The target was a Cro/C1-type HTH DNA-binding domain protein, and the starting binder was an antibody Fv, numbered here sequentially along each chain.

Target: MAKKELITGNDLSLMMERLGIGINGLAWYWGIDRNTIGNYKRLGKKPLPKQKQFKILIRDLESNVEQVKAEFEETKQQ

Starting design: VH: EVKLLESGPGLVQPSQTLSLTCTVSGFHLLVKGVSWVRQPPGKGLEWIAAIWFDGNKYYNSALKSRLSINRDTSKSQVFLKMNSLQTEDTAIYFCTRIRGRGGIDYWGPGTMVTVSS VL: DIQMTQSPPSLSASLGDKVTITCQASQDIGRYLAWYQQKPGKAPRQLIRYASSLELGTPSRFSGSGSGRDFSFSISNVASEDIASYYCLQFYSLLTFGAGTKLEIK

The predicted pose of the binder on its target:
């Protein structure tokens, strides 16, 4: 099976949908502004910047998504 | 298994530059940030600097003019330099992992730095 | 920069007591506060994250509460192994530790 070489804005959007993580939770976990994530998603078919970094970040998120989502909910409890 | 290990000179003289290295394993520096925290003998914890997963650098404002943090992601290393050392800079220096907006989740064992003539 | 005011600076307790330590932030930090325990000669370890969530391995006699600017940390049924210094850490903007609280058993 051929492996996709570049991660695009659409790949980011699909990953978020597949994992069930919203823009706020992802912004929180990665420690970046939600507008930055929005800009990445708007790239559409264009590749994300920092391909090596995003490949590693996405692998990390995929391995930890249930813990990440649970931890994000902890930040919102009042 | 997440590990952080500090290495440094131990004893340095006033006015010299401190150079510390943190070697990490069990995570990628492109995923999690690293910070430095120090503790003078018998005193409390003081955060001093951090480098985020994206390479952005942050410094304690009181120390900023003397500090420089850098990393080599291929060697899994983070470096701290502190110029113009004073005896008040004598402390245990800890390397720590930052979990995004989750605070510090892992600490190294610390390395003692003594600034004395 | 956010300041953290931790009190008391030291605390003496008998075995089995309940003790409470407080931290106050200079601004609203939501729930971005953690509590750390440091035993003599050791690195600190995180006991509580996000003001009230216990880390794995933290005994249930430890608890935290609060949000915004005012936070509390309590140890019920104090045991001899609880002799340590305790620190709050805000991580809303940069990182700031409280001054610490030294717990002793009398």
């Amino acid at each position: 099976m051929a492996k996709k070489e570049l991660i695009t804005g659409n790949d980011l959007s699909l990953m978020m949908e597949r994992l069930g993580i919203g823009i706020n939770g992802l912004a929180w976990y990665w420690g970046i502004d939600r507008n930055t994530i929005g800009n990445y998603k708007r790239l559409g078919k264009k590749p994300l910047p920092k391909q090596k970094q995003f490949k590693i970040l996405i692998r990390d998120l995929e391995s930890n998504v249930e813990q990440v989502k649970a931890e994000f909910e902890e930040t919102k409890q009042q | 298994e997440v590990k952080l290990l500090e290495s440094g000179p131990g004893l340095v003289q006033p006015s010299q530059t401190l150079s510390l290295t943190c070697t990490v394993s069990g995570f990628h520096l492109l995923v999690k940030g690293v910070s430095w925290v120090r503790q003078p003998p018998g005193k409390g914890l003081e955060w001093i600097a951090a480098i985020w997963f994206d390479g952005n650098k942050y410094y304690n404002s009181a120390l900023k003019s003397r500090l420089s943090i850098n990393r080599d992601t291929s060697k899994s290393q983070v470096f701290l330099k502190m110029n113009s050392l004073q005896t008040e800079d004598t402390a245990i220096y800890f390397c720590t992992r930052i979990r995004g907006r989750g605070g510090i989740d892992y600490w190294g064992p610390g390395t003692m730095v003594t600034v004395s003539s | 920069d956010i300041q953290m005011t931790q009190s008391p600076p030291s605390l003496s307790a008998s075995l089995g007591d309940k003790v409470t330590i407080t931290c106050q932030a200079s601004q609203d930090i939501g729930r971005y506060l953690a509590w750390y325990q440091q035993k003599p000669g050791k690195a600190p370890r995180q006991l509580i994250r996000y003001a009230s969530s216990l880390e794995l391995g933290t005994p249930s006699r430890f608890s935290g509460s609060g949000s915004g600017r005012d936070f509390s940390f309590s140890i019920s049924n104090v045991a001899s192994e609880d002799i340590a210094s305790y620190y709050c850490l805000q991580f809303y903007s940069l990182l700031t530790f409280g001054a610490g609280t030294k717990l002793e058993i009398k």

VH His28, Leu30, Val31 and Phe53 lay against a helical target patch comprising Trp30, Lys52, Gln53, Ile56, Leu57 and Asp60. VH Arg101 and VL Tyr32 and Tyr50 packed on target Trp28. VH Arg99 and VL Arg49 formed salt bridges with target Glu71 and Glu74, respectively, while VL Arg31 reached target Gln77.

All structures were computed, and every binding change reflects a model's assessment of the interface rather than a measurement.

## Round 1

The variant carrying VH Leu30→Ile/VH Arg101→Ser/VL Arg49→Tyr/VL Tyr50→Phe was predicted to bind worse than the starting design, which remained the baseline. No reliable pose emerged. The VL replacements removed the charge paired with target Glu74 and the hydroxyl available to Glu71, but four simultaneous changes left the cause open.

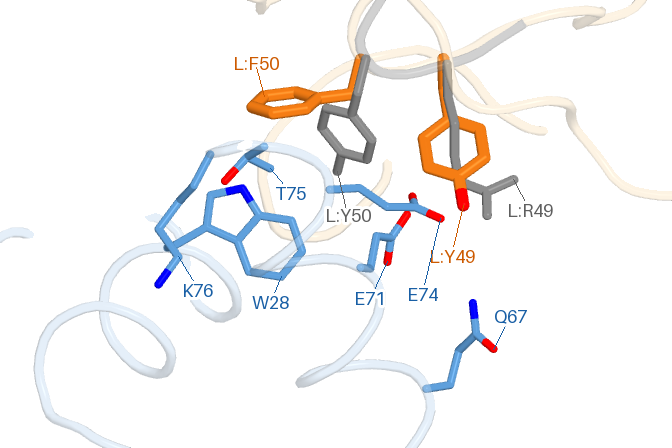
VL Tyr50→Phe/VL Arg49→Tyr are overlaid on the baseline pose near target Trp28, Glu71 and Glu74, with old side chains gray, new ones orange and target residues blue. Throughout, dashed lines are the polar contacts of just the one model drawn; the text follows the consensus of the predictions, so the two can differ.

## Round 2

VH Arg101→Asn left predicted binding essentially unchanged and was not kept. Asparagine still packed on target Trp28, suggesting that this CDR-H3 contact did not require a positive charge. Elsewhere, contacts with target Gln53 and a hydrogen bond to Glu71 disappeared without evident cost.

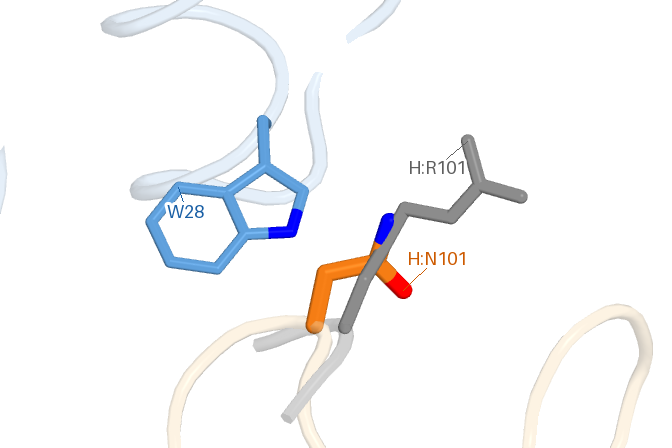
VH Arg101→Asn is shown beside target Trp28.

## Round 3

With VL Arg49→Tyr alone, the design was predicted to bind worse, so the baseline stood. This framework arginine had formed a salt bridge with target Glu74, which neutral tyrosine cannot do. The variant's placement was uncertain, but the lost charge pair was a plausible cause and may also have contributed in round 1.

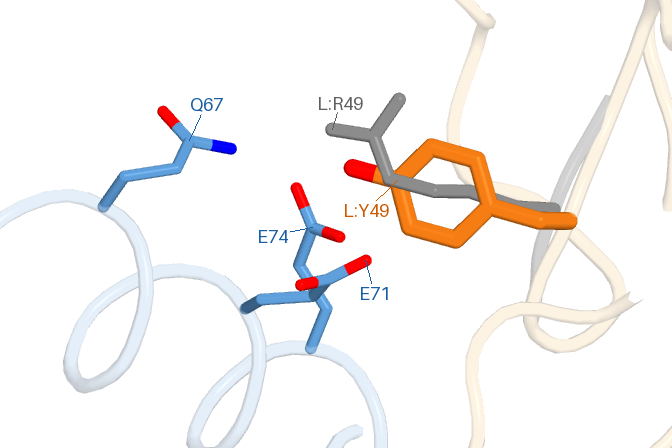
VL Arg49→Tyr is overlaid on the baseline pose near target Gln67, Glu71 and Glu74.

## Round 4

VH Leu30→Phe/VH Phe53→Ile was predicted to bind far better and became the baseline. In CDR-H1, Phe30 retained leucine's packing on target Lys52 and Gln53 and added Ile56. In CDR-H2, the smaller Ile53 kept target Trp30 but gave up packing on Ile32, Gln53 and Leu57. Both positions preserved their backbone hydrogen bonds to Gln53.

Neighboring VH Trp52 gained contacts with target Trp30 and Gly31, while VL Tyr50 left Trp28. Redistributing hydrophobic bulk may have improved the fit, though neither replacement could be credited separately.

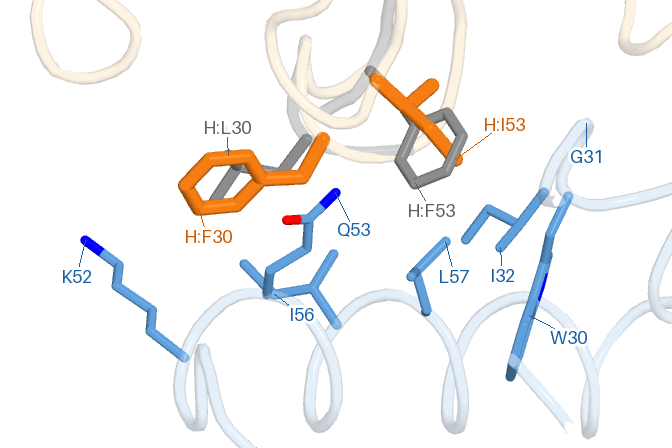
VH Leu30→Phe/VH Phe53→Ile are shown with target Trp30, Lys52, Gln53, Ile56 and Leu57.

## Round 5

VL Arg31→Leu/VL Tyr50→Arg was predicted to bind far worse and was discarded. In CDR-L1, Arg31 had hydrogen-bonded to the backbone of target Glu74 and Gln77; leucine merely packed on Gln78. In CDR-L2, Arg50 gained a salt bridge to target Glu74 and kept Thr75, but lost tyrosine's hydrogen bond and packing with Glu71. The new charge pair apparently could not offset the combined losses.

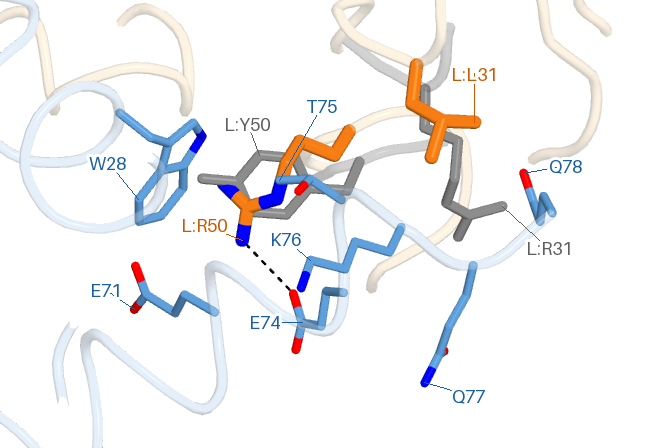
VL Arg31→Leu/VL Tyr50→Arg are shown with target Glu71, Glu74, Thr75, Gln77 and Gln78.

## Round 6

After VH Trp52→Tyr, the design was predicted to bind better, giving a new baseline. Tryptophan had packed on target Trp30 and Gly31 and hydrogen-bonded to their backbone, whereas tyrosine only grazed Gly31. However, VH Ile53 and Asp54 now packed on target Ile32, and VH Arg99 on Glu71. The smaller ring may have let other residues settle closer.

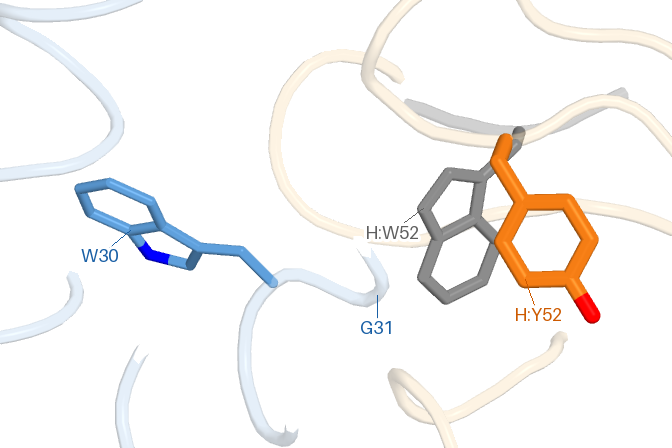
VH Trp52→Tyr is shown beside target Trp30 and Gly31.

## Round 7

The combination VH Phe30→Glu/VH Ile53→Phe/VH Arg101→Gly/VH Asp105→Met was predicted to bind far worse and was dropped. The model could not place it with confidence. Glutamate put a charge where a ring had packed on target Ile56, glycine removed a side chain that had touched Trp28, and position 53 regained its bulk. Asp105 had made no stable contact. Individual effects could not be separated.

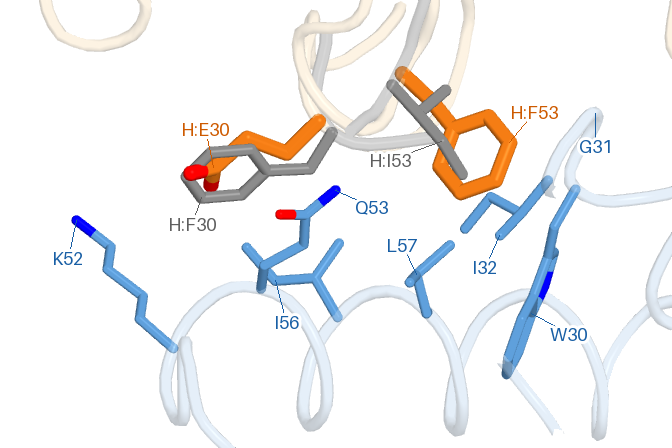
VH Ile53→Phe/VH Phe30→Glu are overlaid on the baseline pose near target Trp30, Gln53, Ile56 and Leu57.

## Round 8

A single replacement, VL Arg31→Tyr, was predicted to bind far worse, leaving the baseline in place. Arginine had hydrogen-bonded to the backbone of target Glu74 and packed on Gln77. Tyrosine instead packed on Lys76 and Gln78, and VH Ile53 lost target Ile32. A flexible, positive hydrogen-bond donor probably suited the carbonyls at this helix end better than a ring, consistent with round 5.

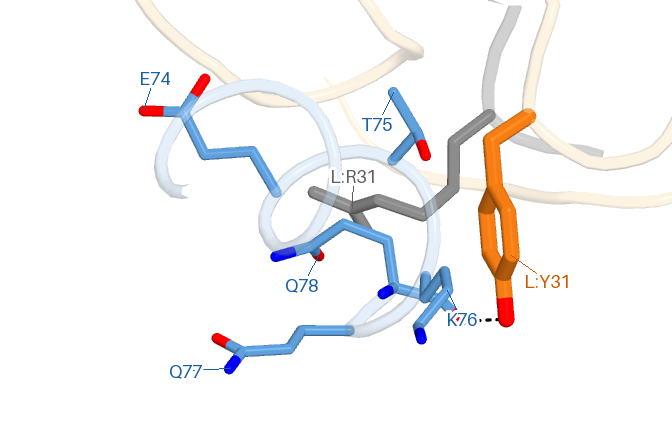
VL Arg31→Tyr is shown with target Glu74, Lys76, Gln77 and Gln78.

## Round 9

VH Gly100→Leu was predicted to bind better and was carried forward. Glycine had only brushed target residues 28–31; leucine packed on the loop residue Gly31. VH Arg99 gained packing and a hydrogen bond to the backbone of target Trp28, and VH Val31 packed on Ile56. VH Lys32 lost its hydrogen bond to target Tyr29, and the Ile32 contacts disappeared. Adding a side chain may have filled space and steadied CDR-H3.

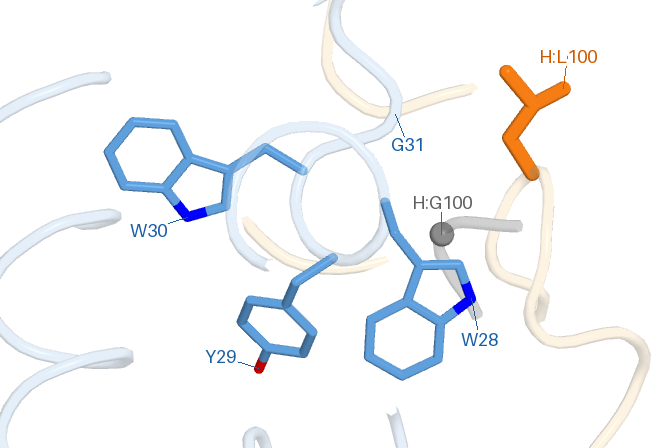
VH Gly100→Leu is shown with target Trp28, Tyr29, Trp30 and Gly31.

## Round 10

With VH Phe30→Tyr/VH Arg99→His/VH Leu100→Pro/VL Ser52→Phe, the design was predicted to bind far worse, and the baseline held. Tyr30 and Pro100 preserved their predecessors' contacts, and VL Phe52 added packing on target Gln78. The shorter, mostly neutral His99 kept target Tyr29 but lost Trp28 and the Glu71 salt bridge. That loss was a likely contributor, although proline could also have distorted the loop: VH Arg101 lost its backbone hydrogen bond to Trp28.

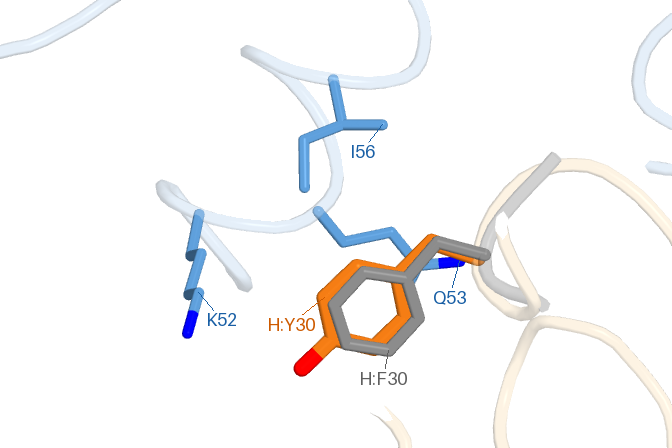
VH Phe30→Tyr is shown with target Lys52, Gln53 and Ile56.

## Round 11

VH Ile53→Arg/VL Arg49→His was predicted to bind far worse and was set aside. No dependable pose was available to explain it. Arginine introduced a long, charged side chain where isoleucine had packed on target Leu57, while histidine was unlikely to preserve the Glu74 salt bridge. Either could have mattered.

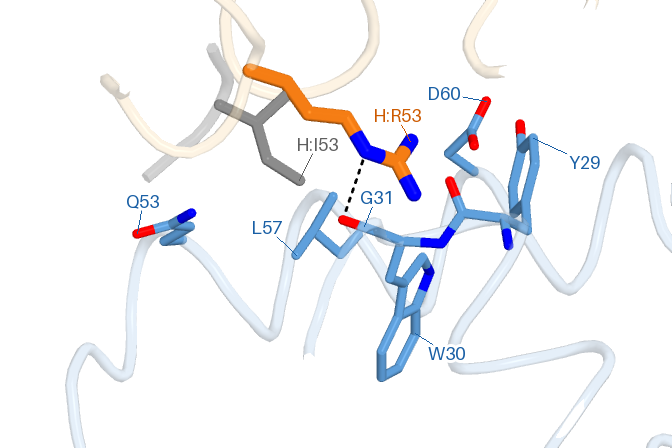
VH Ile53→Arg is shown with target Trp30, Gln53, Leu57 and Asp60.

## Round 12

The baseline was next given VH Phe30→Asp/VH Arg99→Met/VH Arg101→Gly/VL Arg31→Lys, and the result was predicted to bind far worse. It was not retained, and its pose was unresolved. The replacements removed the ring against target Ile56, the charge paired with Glu71 and a side chain on Trp28. Lysine conserved the charge near target Lys76 and Gln77, but its own effect remained unknown.

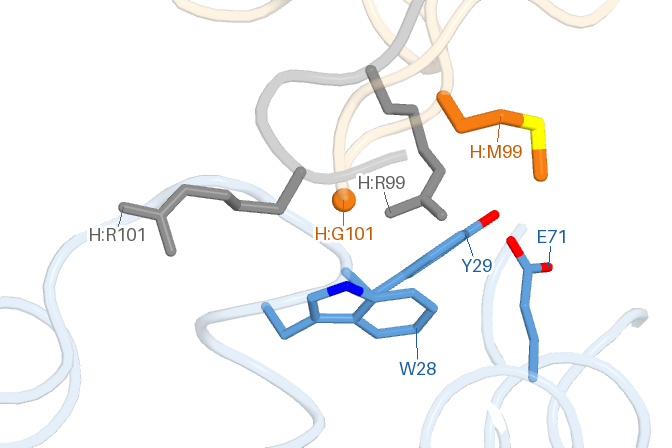
VH Arg99→Met/VH Arg101→Gly are overlaid on the baseline pose near target Trp28, Tyr29 and Glu71.

## Round 13

VH Lys32→Phe/VH Leu100→Arg/VL Glu55→Val/VL Leu94→Gly was predicted to bind better and became the baseline. Arg100 kept the packing on target Gly31 and added a hydrogen bond to its backbone. Phe32 touched target Tyr29 more lightly than lysine had, and neither VL position made stable contact before or after.

Elsewhere, VL Arg49 gained a salt bridge to target Glu71 and VL Arg31 a hydrogen bond to the Thr75 backbone, while VH Arg99 lost its bond to Trp28. The added polar contacts may explain the gain, but no replacement was isolated.

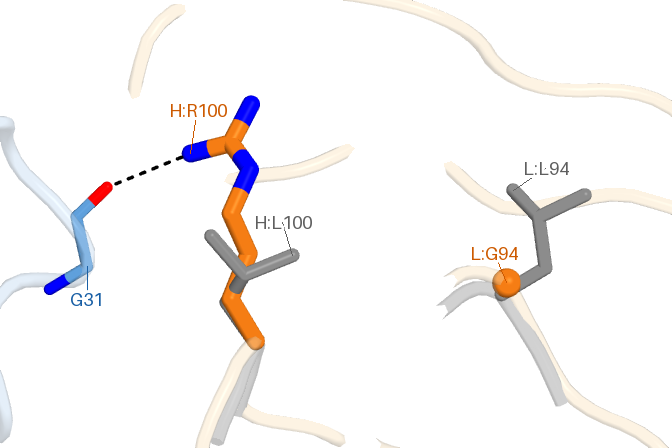
VH Leu100→Arg/VL Leu94→Gly are shown with target Gly31.

## Round 14

Predicted binding stayed about level after VL Tyr32→Asp, which was not adopted. Tyrosine by now only skimmed target Trp28, and aspartate made no lasting contact, so there was probably little to lose. VL Arg31 gained a hydrogen bond to the backbone of target Glu74.

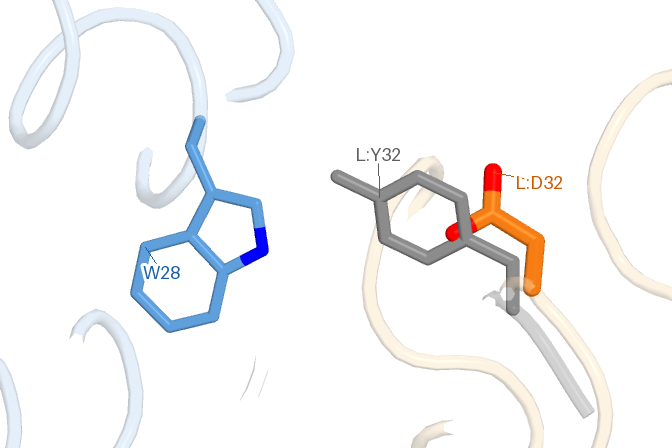
VL Tyr32→Asp is shown near target Trp28.

## Round 15

VH Asp54→Glu/VL Ser52→Thr was predicted to bind about as well as the baseline, which stayed. Both acids at VH position 54 made only glancing contact with target Lys50 and Gln53, and the light touch of VL position 52 shifted from target Gln77 to Gln78. VL Arg31 again bonded to the Glu74 backbone. These conservative replacements at the rim apparently mattered little.

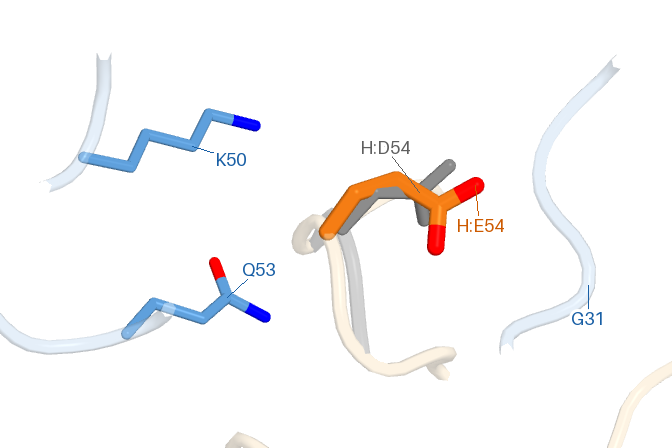
VH Asp54→Glu is shown with target Gly31, Lys50 and Gln53.

## The resulting design

The round 13 design was best overall, was predicted to bind far better than the start, and had a confidently modelled interface. It carried VH Leu30→Phe/Lys32→Phe/Trp52→Tyr/Phe53→Ile/Gly100→Arg and VL Glu55→Val/Leu94→Gly.

Final design: VH: EVKLLESGPGLVQPSQTLSLTCTVSGFHLFVFGVSWVRQPPGKGLEWIAAIYIDGNKYYNSALKSRLSINRDTSKSQVFLKMNSLQTEDTAIYFCTRIRRRGGIDYWGPGTMVTVSS VL: DIQMTQSPPSLSASLGDKVTITCQASQDIGRYLAWYQQKPGKAPRQLIRYASSLVLGTPSRFSGSGSGRDFSFSISNVASEDIASYYCLQFYSGLTFGAGTKLEIK

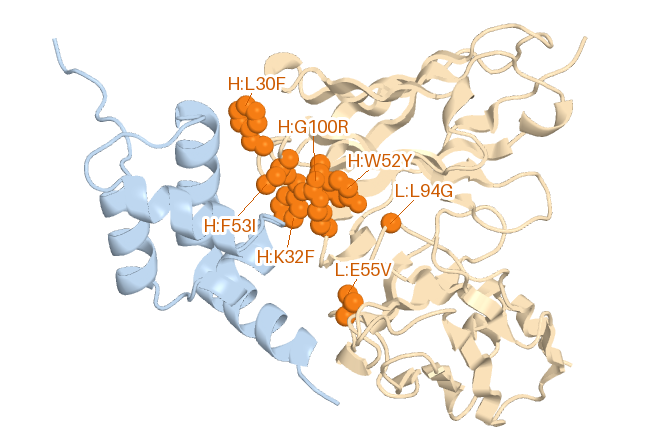
The whole final complex is shown with the target pale blue, the binder pale orange and side chains differing from the start as orange spheres.

The predictions favored hydrophobic packing on one side of the site: VH Phe30 against target Lys52, Gln53 and Ile56, paired with the compact VH Ile53 against Trp30. They preferred tyrosine to tryptophan at VH 52, and a substantial side chain at VH 100 against target Gly31. VH Arg101 packed on target Trp28, though asparagine served equally in the starting design.

On the other side, they favored positive charges and hydrogen-bond donors: VH Arg99, VL Arg49 and VL Tyr50 around target Glu71 and Glu74, and VL Arg31 along the backbone at the helix end.

The clearest things to avoid were tyrosines in place of VL Arg31 or Arg49. Acids at VH 30, arginine at VH 53 or VL 50, and loss of VH Arg99 also accompanied poorer predicted binding, but only in combination with other replacements.